# Mutating a nanobody against RutC

The target is the aminoacrylate peracid reductase RutC, and the sequence used here may cover only one domain of it.

Target sequence: MLDIKRIETNQRMSRVVQCNGFTFLGGQTATDRTQDIKGQTAQVLAKIDNFLAQAGLDKTRILTAQVWLSDIQADFAGMNEVWDAWAPEGHAPARATVESRLAAPDLLVEITVVAAG

The binder is a 120-residue nanobody (VHH), numbered sequentially along its chain rather than by an antibody scheme.

Starting design: QVQLQESGGGLVQPGGSLRLSCAASGLLSPHVIMSWYRQAPGKERELVATTRSRTGLTQYADSVKGRFTISRDNAKNTVSLQMNSLKPEDTAVYYCNLKDSINFEEYEYWGQGTQVTVSS

Modelled complex:
């Protein structure tokens, strides 16, 4: 029987789920949506760092990352500028970046990750 | 090679209105982001409003929400800022800004600025 641990759970979702040596984070979006792509990406990555820390992990443990951009042609470079400064040297995750409509029109980026541990 | 031409600044009484215009020339992608910034004497340049060509998203500084409207003329790569209910604190040089992404590299361009003065 696999043990499942959950962090910050409400009726709709858990922000973090751990099972079988994997930690799954929910999709993260910016709180201050008035910021441009660089500001929103920085907020998202800071949230990821915080949730990983709550799970006893850090960004060097990230296995996969899925990035959604609402306007990939306008924002791919700006998102990557912030991502590249944040990404752990030698431990970059398996990353996919695609365009998608997000839950609100002022959300520019959403990121979910899976980590080992 | 991209050039921005601003117009529409001037002197206006408090409570009045002005419409700024910025025309972009040169080769532009369909994914440009056009913005208005302003700078009052002795203060830092601040973002006023922005619009995205592809999505139509508009964003405003808190100090101008409900009073200013950014809009785009699709035919001429022109962005406008309709400024209503003007206050003395709106006095500043207003700058047009354009960001374009070509081959996933960002390019940023600035206009020369247009003066807006709100006084009795």
């Amino acid at each position: 029987m696999l043990d499942i641990k959950r962090i910050e759970t409400n009726q709709r979702m858990s922000r973090v789920v751990q099972c079988n040596g994997f930690t799954f984070l929910g999709g993260q979006t910016a709180t201050d949506r008035t910021q441009d792509i660089k500001g929103q990406t920085a907020q998202v990555l800071a949230k990821i760092d915080n949730f990983l820390a709550q799970a006893g992990l850090d960004k060097t443990r990230i296995l996969t990352a899925q990035v959604w951009l609402s306007d990939i042609q306008a924002d791919f470079a700006g998102m990557n500028e912030v991502w590249d400064a944040w990404a752990p040297e030698g431990h970059a995750p398996a990353r996919a970046t695609v365009e998608s409509r997000l839950a609100a029109p002022d959300l520019l980026v959403e990121i979910t990750v899976v980590a080992a541990g | 090679q991209v050039q921005l031409q601003e117009s529409g600044g001037g002197l206006v009484q408090p409570g009045g209105s002005l419409r700024l215009s910025c025309a972009a020339s040169g080769l532009l992608s369909p994914h440009v982001i056009m913005s208005w910034y302003r700078q009052a004497p002795g203060k830092e340049r601040e973002l006023v409003a922005t619009t995205r060509s592809r999505t139509g998203l508009t964003q405003y500084a808190d100090s101008v929400k409900g009073r200013f409207t950014i809009s785009r003329d699709n035919a001429k790569n022109t962005v406008s800022l309709q400024m209503n209910s003007l206050k003395p604190e709106d006095t500043a040089v207003y700058y047009c800004n354009l960001k374009d992404s070509i081959n996933f590299e960002e390019y940023e361009y600035w206009g020369q600025g247009t003066q807006v003065t709100v006084s009795s």

None of these binders has been made or tested; every structure and binding effect is a prediction.

The site on the target centres on a helical stretch, I72, Q73, A74, D75 and F76, preceded by the loop residues S70 and D71. Around it lie E99 on a strand and T34, P105, D106 and L108 in loops. The surface mixes acidic groups with small hydrophobic patches.

In the starting design, H31 of CDR1 rests against target Q73 and hydrogen-bonds to it. In CDR2, R52 forms a salt bridge with target D75 and touches L108, while R54 pairs with target E99 and hydrogen-bonds to the S70 backbone. Binder L57 lies against target D106, and binder Q59 bonds to the backbone of target R33. In CDR3, S101 bonds to the target's Q73 backbone, F104 meets target F76, and E106 meets target A77. All mutations are in the binder, each made on the best design so far.

## 1. T55A

T55A against the starting design: a large advantage in predicted binding to the starting design. T55, in CDR2, has no lasting contact with the target, yet the alanine mutant cannot be placed reliably on it. The contacts do not explain this, though threonine's hydroxyl or branched shape may help hold the loop's conformation.

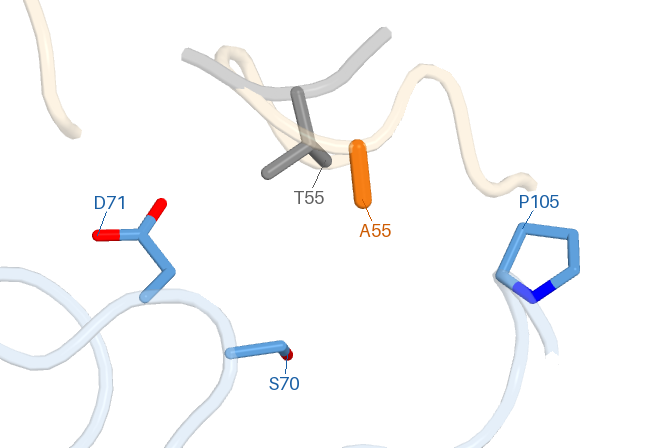
T55A near target S70, D71 and P105, with the old side chain in gray, the new one in orange and target residues in blue. Dashes in these pictures mark polar contacts in a single prediction; the discussion ignores those that don't recur across predictions.

## 2. H31K

H31K likely makes a far poorer binder than the starting design. The CDR1 histidine offers target Q73 both a flat surface and a hydrogen bond, and with lysine no dependable binding mode emerges. A flexible, charged chain seems a poor substitute for a polar ring here, even with acidic target residues nearby.

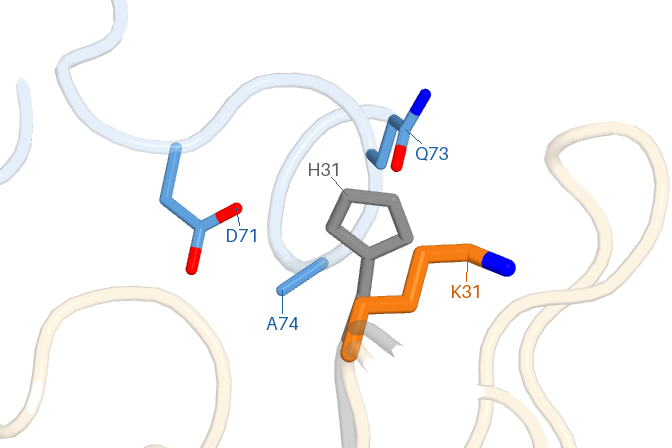
H31K beside target D71, Q73 and A74.

## 3. S101Y

The S101Y form is predicted to grip the target more tightly, and it becomes the best design so far. The CDR3 serine's hydrogen bond to the target's Q73 backbone gives way to a tyrosine lying across Q73 and A74.

Elsewhere, binder T55 now touches target S70, and the F104 backbone bonds to Q73. H31 loses its hydrogen bond to Q73, and R52 leaves target L108. The broader cover that the ring gives the helix probably helps outweigh these losses.

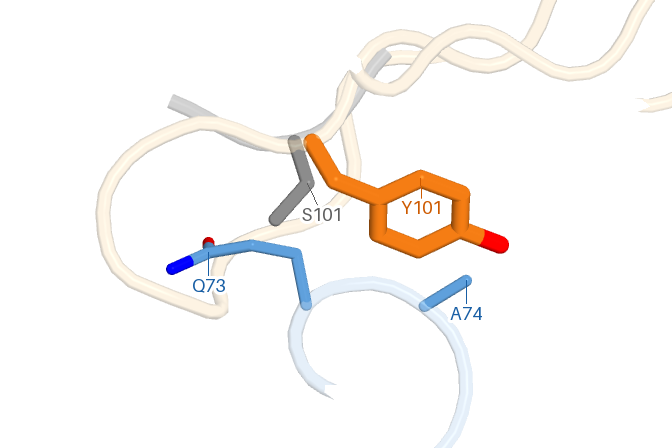
S101Y at target Q73 and A74, with the two designs superposed.

## 4. H31E and F104T

With H31E and F104T together, the binder is predicted to fall far short of the best design so far, and its position on the target becomes uncertain. Before the change, H31 touches target Q73, while F104 in CDR3 covers I72, Q73 and F76. Glutamate brings negative charge toward an acidic surface, and threonine removes a large hydrophobic ring. Either could be responsible.

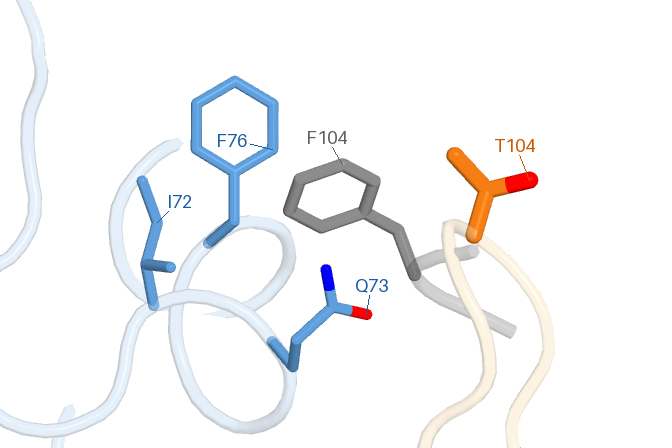
F104T at target I72, Q73 and F76, with the two designs superposed.

## 5. I33Y and I102A

Under I33Y and I102A, predicted affinity drops sharply, and no convincing complex forms. I33 in CDR1 only grazes target A74, and I102 in CDR3 only grazes Q73, so lost contacts explain little. Tyrosine may crowd the interface, or alanine may leave CDR3 less well supported, but this mutant cannot separate the two.

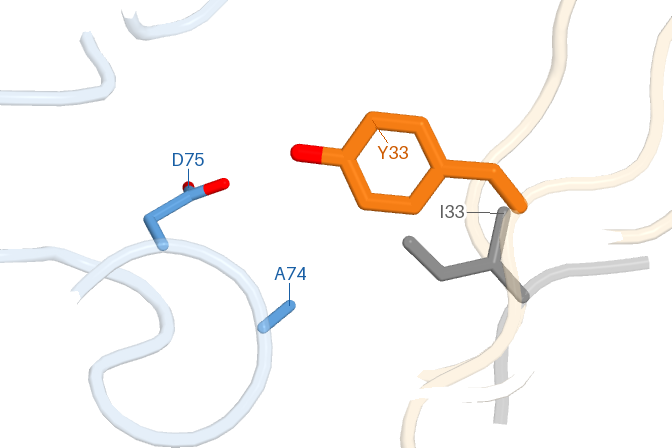
I33Y near target A74 and D75.

## 6. R54H and T55Y

R54H with T55Y against the best design so far: the existing design wins by a wide predicted margin. In CDR2, R54 lies against target D71 and forms a salt bridge with E99, while T55 touches S70. The mutant finds no reliable placement. Histidine is shorter than arginine and mostly uncharged, so it is unlikely to keep the salt bridge, and the bulky tyrosine may add to the trouble.

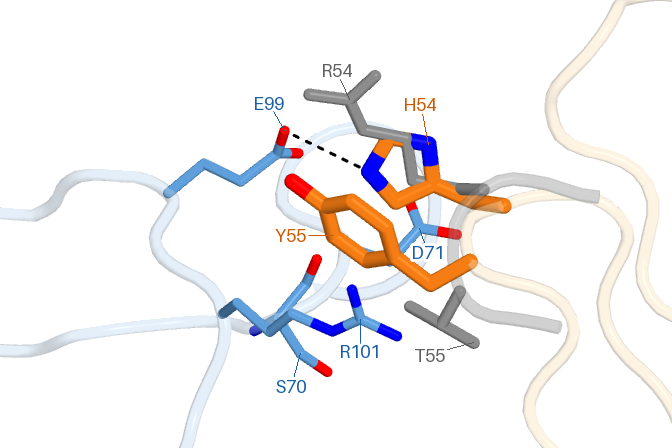
R54H and T55Y among target S70, D71, E99 and R101.

## 7. I33H

I33H likely leaves the binder on par with the best design so far, and it is not carried forward here. Isoleucine's glancing contact with target A74 is exchanged for a hydrogen bond from histidine to D71. The new bond brings no clear gain in this background, perhaps because it only repays the cost of taking polar groups out of water.

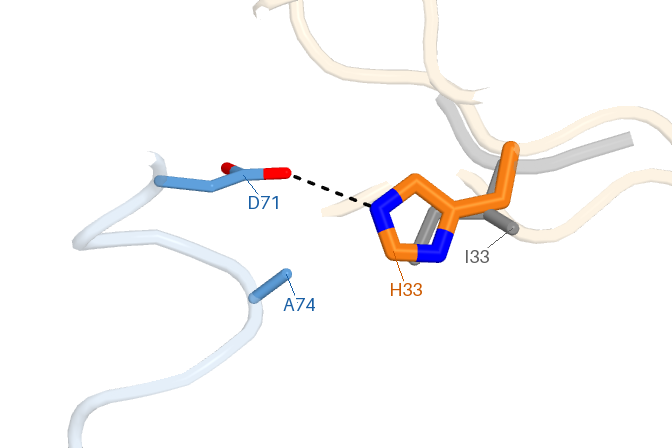
I33H beside target D71 and A74.

## 8. H31Y and E105K

The form carrying H31Y and E105K is expected to hold the target more tightly, and both mutations join S101Y in the best design so far. Tyrosine rests against target Q73, as histidine does. Position 105, in CDR3, makes no stable contact with either side chain.

The contacts therefore do not account for the gain. A larger ring may cover Q73 better, or swapping a negative charge for a positive one may suit the acidic site from a distance. Neither mutation can take the credit alone.

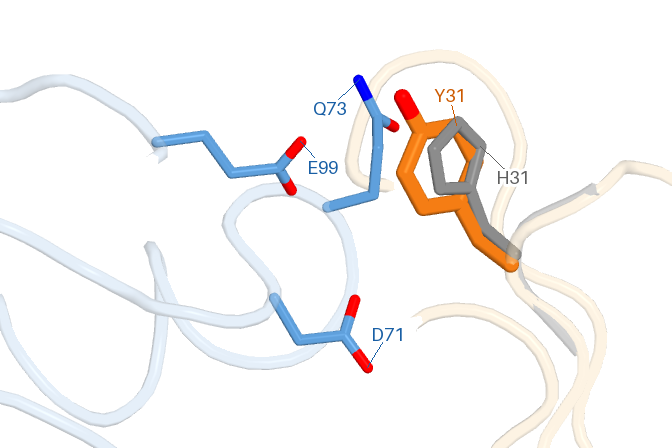
H31Y near target D71, Q73 and E99.

## 9. R54K

R54K against the best design so far is a tie in predicted binding, and arginine stays. Lysine keeps both the contact with target D71 and the salt bridge with E99. This suggests that the position needs a long, positively charged side chain, with no special requirement for arginine's guanidinium group.

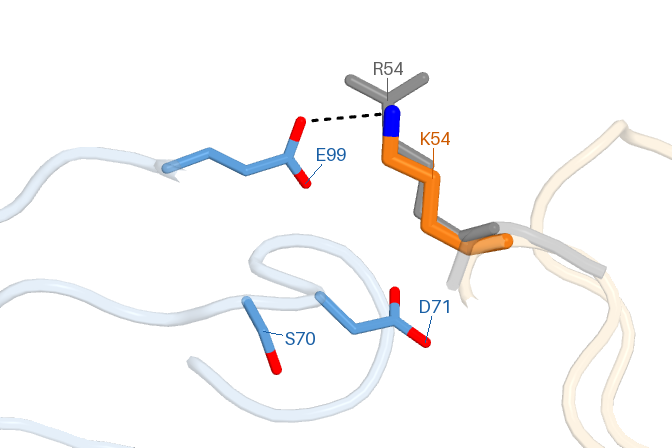
R54K beside target S70, D71 and E99.

## 10. Y31F

Under Y31F, predicted affinity goes down. Phenylalanine still lies against target Q73, but binder T55 shifts from target S70 to D71, and the F104 backbone loses its hydrogen bond to Q73. Only a hydroxyl has been removed. It has no steady hydrogen bond in this background, so its apparent value may lie in how it helps seat the binder.

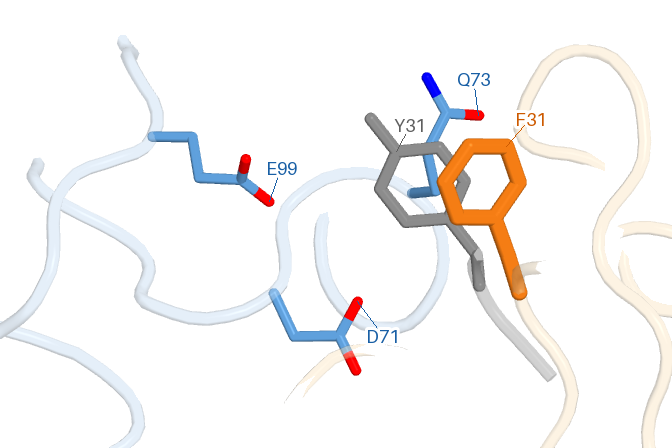
Y31F near target D71, Q73 and E99.

## 11. F104L

With F104L, the binder is predicted to underperform the best design so far. Leucine keeps contact with target Q73 and F76, but the contact with I72 and the backbone hydrogen bond to Q73 are gone. Binder T55 again slips from target S70 to D71. Hydrophobicity alone seems insufficient, and the broad phenyl ring probably spans this patch better.

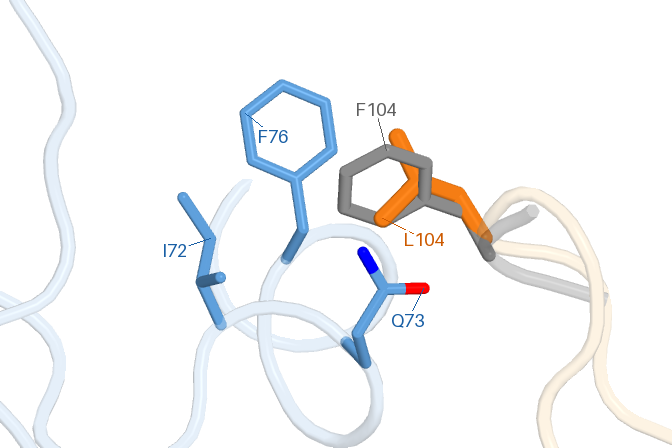
F104L against target I72, Q73 and F76.

## 12. I33H

I33H, now in a background with Y31 and K105, likely gives a better binder, and it is added to the best design so far. As in mutant 7, histidine trades a faint contact with target A74 for a hydrogen bond to D71. This time binder Y31 also gains contact with target I72 and E99, and hydrogen-bonds to E99.

The two CDR1 residues appear to cooperate, with H33 helping to bring the tyrosine within reach of the glutamate. A mutation that looks neutral in one background can be worth retesting once a neighbour changes.

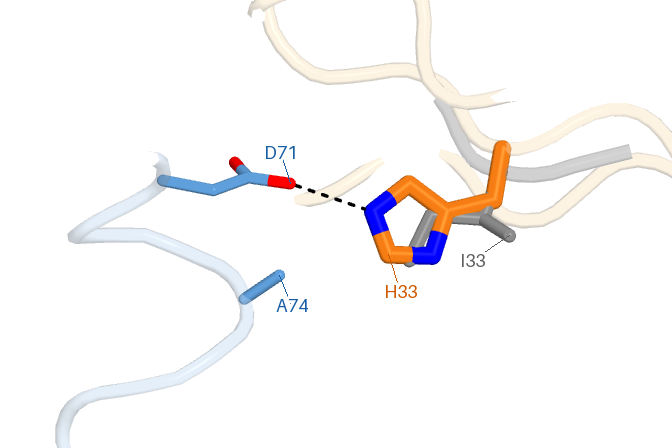
I33H near target D71 and A74.

## 13. H33K and I102L

The form with H33K and I102L is predicted to grip the target less tightly. Lysine gives up the hydrogen bond to target D71 and forms salt bridges with D36 and D75, while position 102 loses its light touch on Q73. Binder R52 also pairs with target D36, T55 touches D71, and Q59 bonds to the backbone of target R33.

Meanwhile, binder Y31 loses target I72 and E99, including the hydrogen bond. The added salt bridges apparently do not make up for the disrupted CDR1 arrangement, although I102L may share the blame.

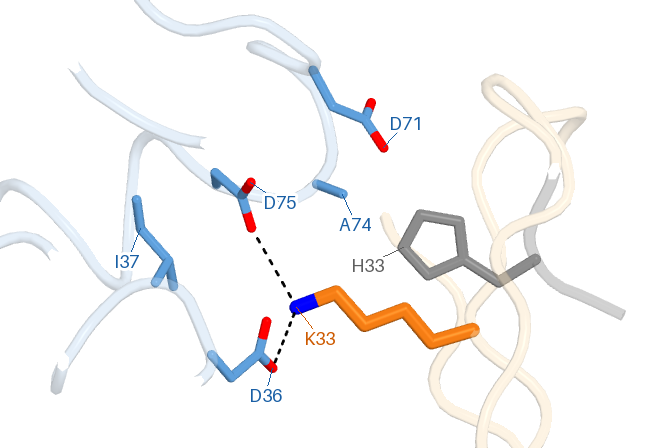
H33K among target D36, D71, A74 and D75.

## 14. T58L

With T58L, the binder is expected to perform like the best design so far, and threonine is retained. Neither side chain at this CDR2 position has a lasting contact with the target. The position seems to tolerate a larger, more hydrophobic residue without profiting from it.

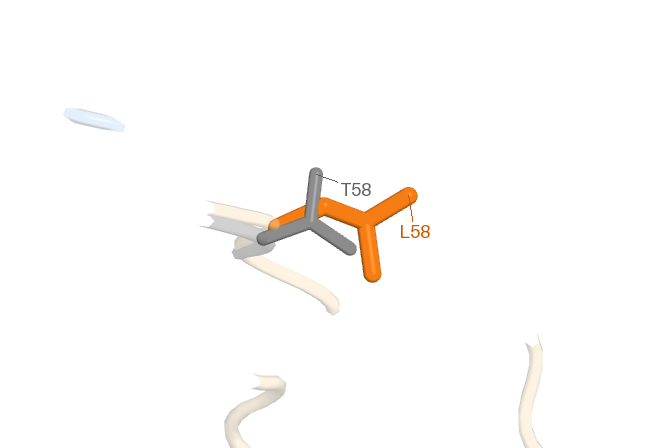
T58L, with no target residue close enough to be drawn.

## 15. Y101E

Under Y101E, predicted affinity falls steeply, and the mutant has no well-defined place on the target. Glutamate removes the ring that covers target Q73 and A74 and puts a negative charge near a stretch containing D71 and D75. Since the starting design binds in the model with a small serine here, the charge probably matters as well as the lost surface.

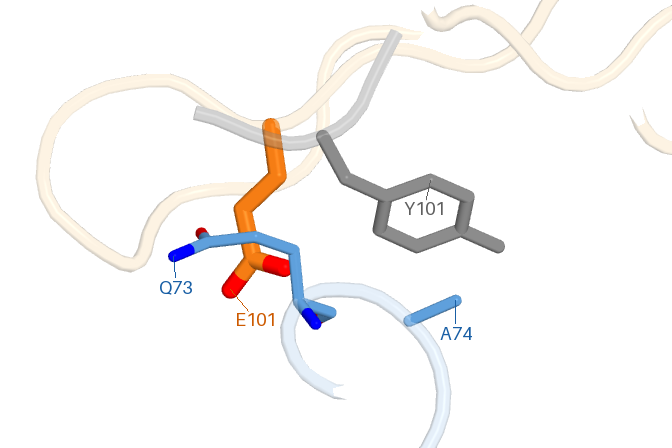
Y101E at target Q73 and A74, with the two designs superposed.

## 16. Y31F and T55Y

Y31F with T55Y against the best design so far: predicted binding strongly favors the existing design. Y31 touches target D71, I72, Q73 and E99 and hydrogen-bonds to E99, whereas F31 holds no stable contact. Y55 keeps target S70 and reaches target R101, bonding to its backbone. Binder R52 gains target L108 but loses a salt bridge with D71.

Y31F is already unfavorable alone in an earlier background, and now it also removes the bond to E99. The tyrosine at 55 may shift the binder further, but its share cannot be isolated.

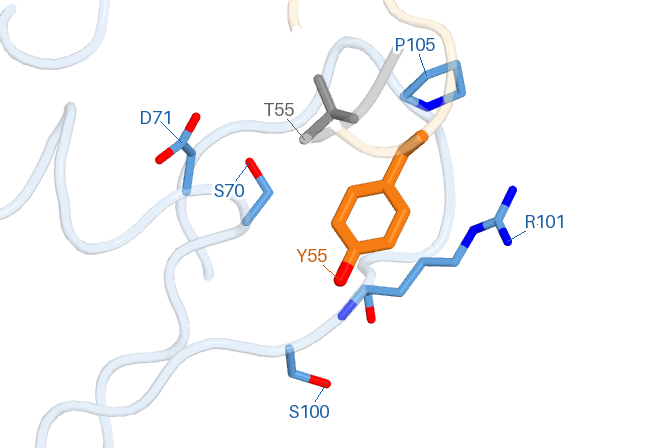
T55Y among target S70, D71, R101 and P105.

## 17. R52H

R52H likely makes a far poorer binder than the best design so far. This CDR2 arginine forms salt bridges with target D71 and D75, while histidine only brushes D71. Binder Y31 also loses target I72. The shorter, largely neutral ring presumably lacks the reach and charge to bridge the aspartates.

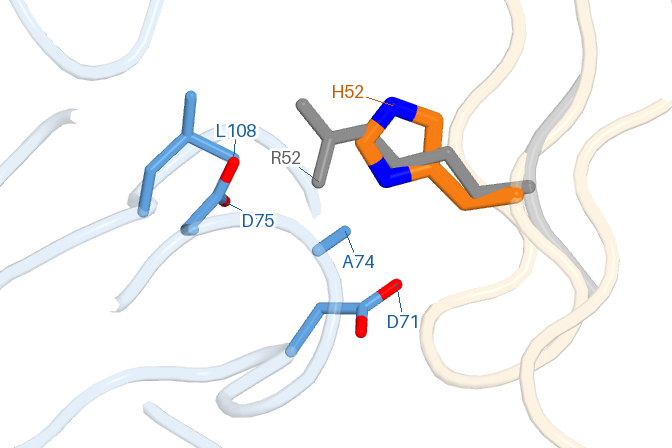
R52H near target D71, A74, D75 and L108.

## 18. R54D and F104L

The form with R54D and F104L is predicted to hold the target far less tightly, and no reliable complex is found. R54 lies against target D71 and E99 and pairs with E99, so aspartate there would face like charges. F104 covers target I72, Q73 and F76. F104L alone costs less in mutant 11, which suggests that the charge reversal adds to the damage, although the backgrounds differ.

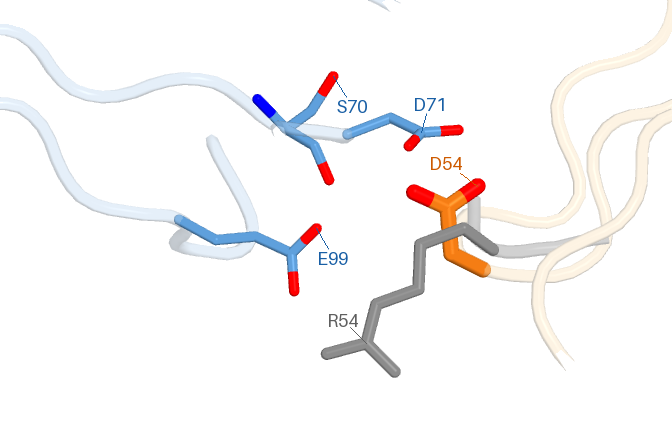
R54D beside target S70, D71 and E99.

## The final design

The best design overall is mutant 12, which carries H31Y, I33H, S101Y and E105K. It is predicted to bind far better than the starting design, with a confidently modelled interface.

Final sequence: QVQLQESGGGLVQPGGSLRLSCAASGLLSPYVHMSWYRQAPGKERELVATTRSRTGLTQYADSVKGRFTISRDNAKNTVSLQMNSLKPEDTAVYYCNLKDYINFKEYEYWGQGTQVTVSS

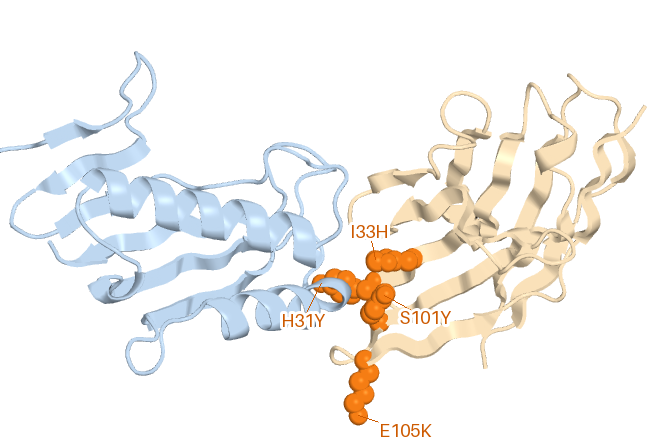
The whole final complex, with the target in pale blue, the binder in pale orange and the side chains that differ from the start as orange spheres.

## What this target wants

The predictions favor positive charge in CDR2 facing the target's acidic residues. Binder R52 bridges target D71 and D75, and either arginine or lysine at 54 pairs with E99.

They also favor aromatic rings along the target helix. Binder Y101 covers Q73 and A74, and F104 spans I72, Q73 and F76, while the backbones of N103 and F104 bond to Q73. In CDR1, Y31 and H33 do best together, hydrogen-bonding to target E99 and D71 respectively.

At the edges, binder T55 touches target S70 and L57 touches target D106. Threonine is the safest choice at 55, since every mutant that replaces it fares far worse. Position 58 tolerates leucine, and the separate value of K105 is unknown.

The predictions argue against histidine at 52, lysine or phenylalanine at 31, leucine at 104 and glutamate at 101. Acidic residues at 31 and 54 are also suspect, though they appear only in double mutants. Extra salt bridges are no guarantee of a gain, and the favored design keeps its charges and rings engaged together around target D71, Q73 and E99.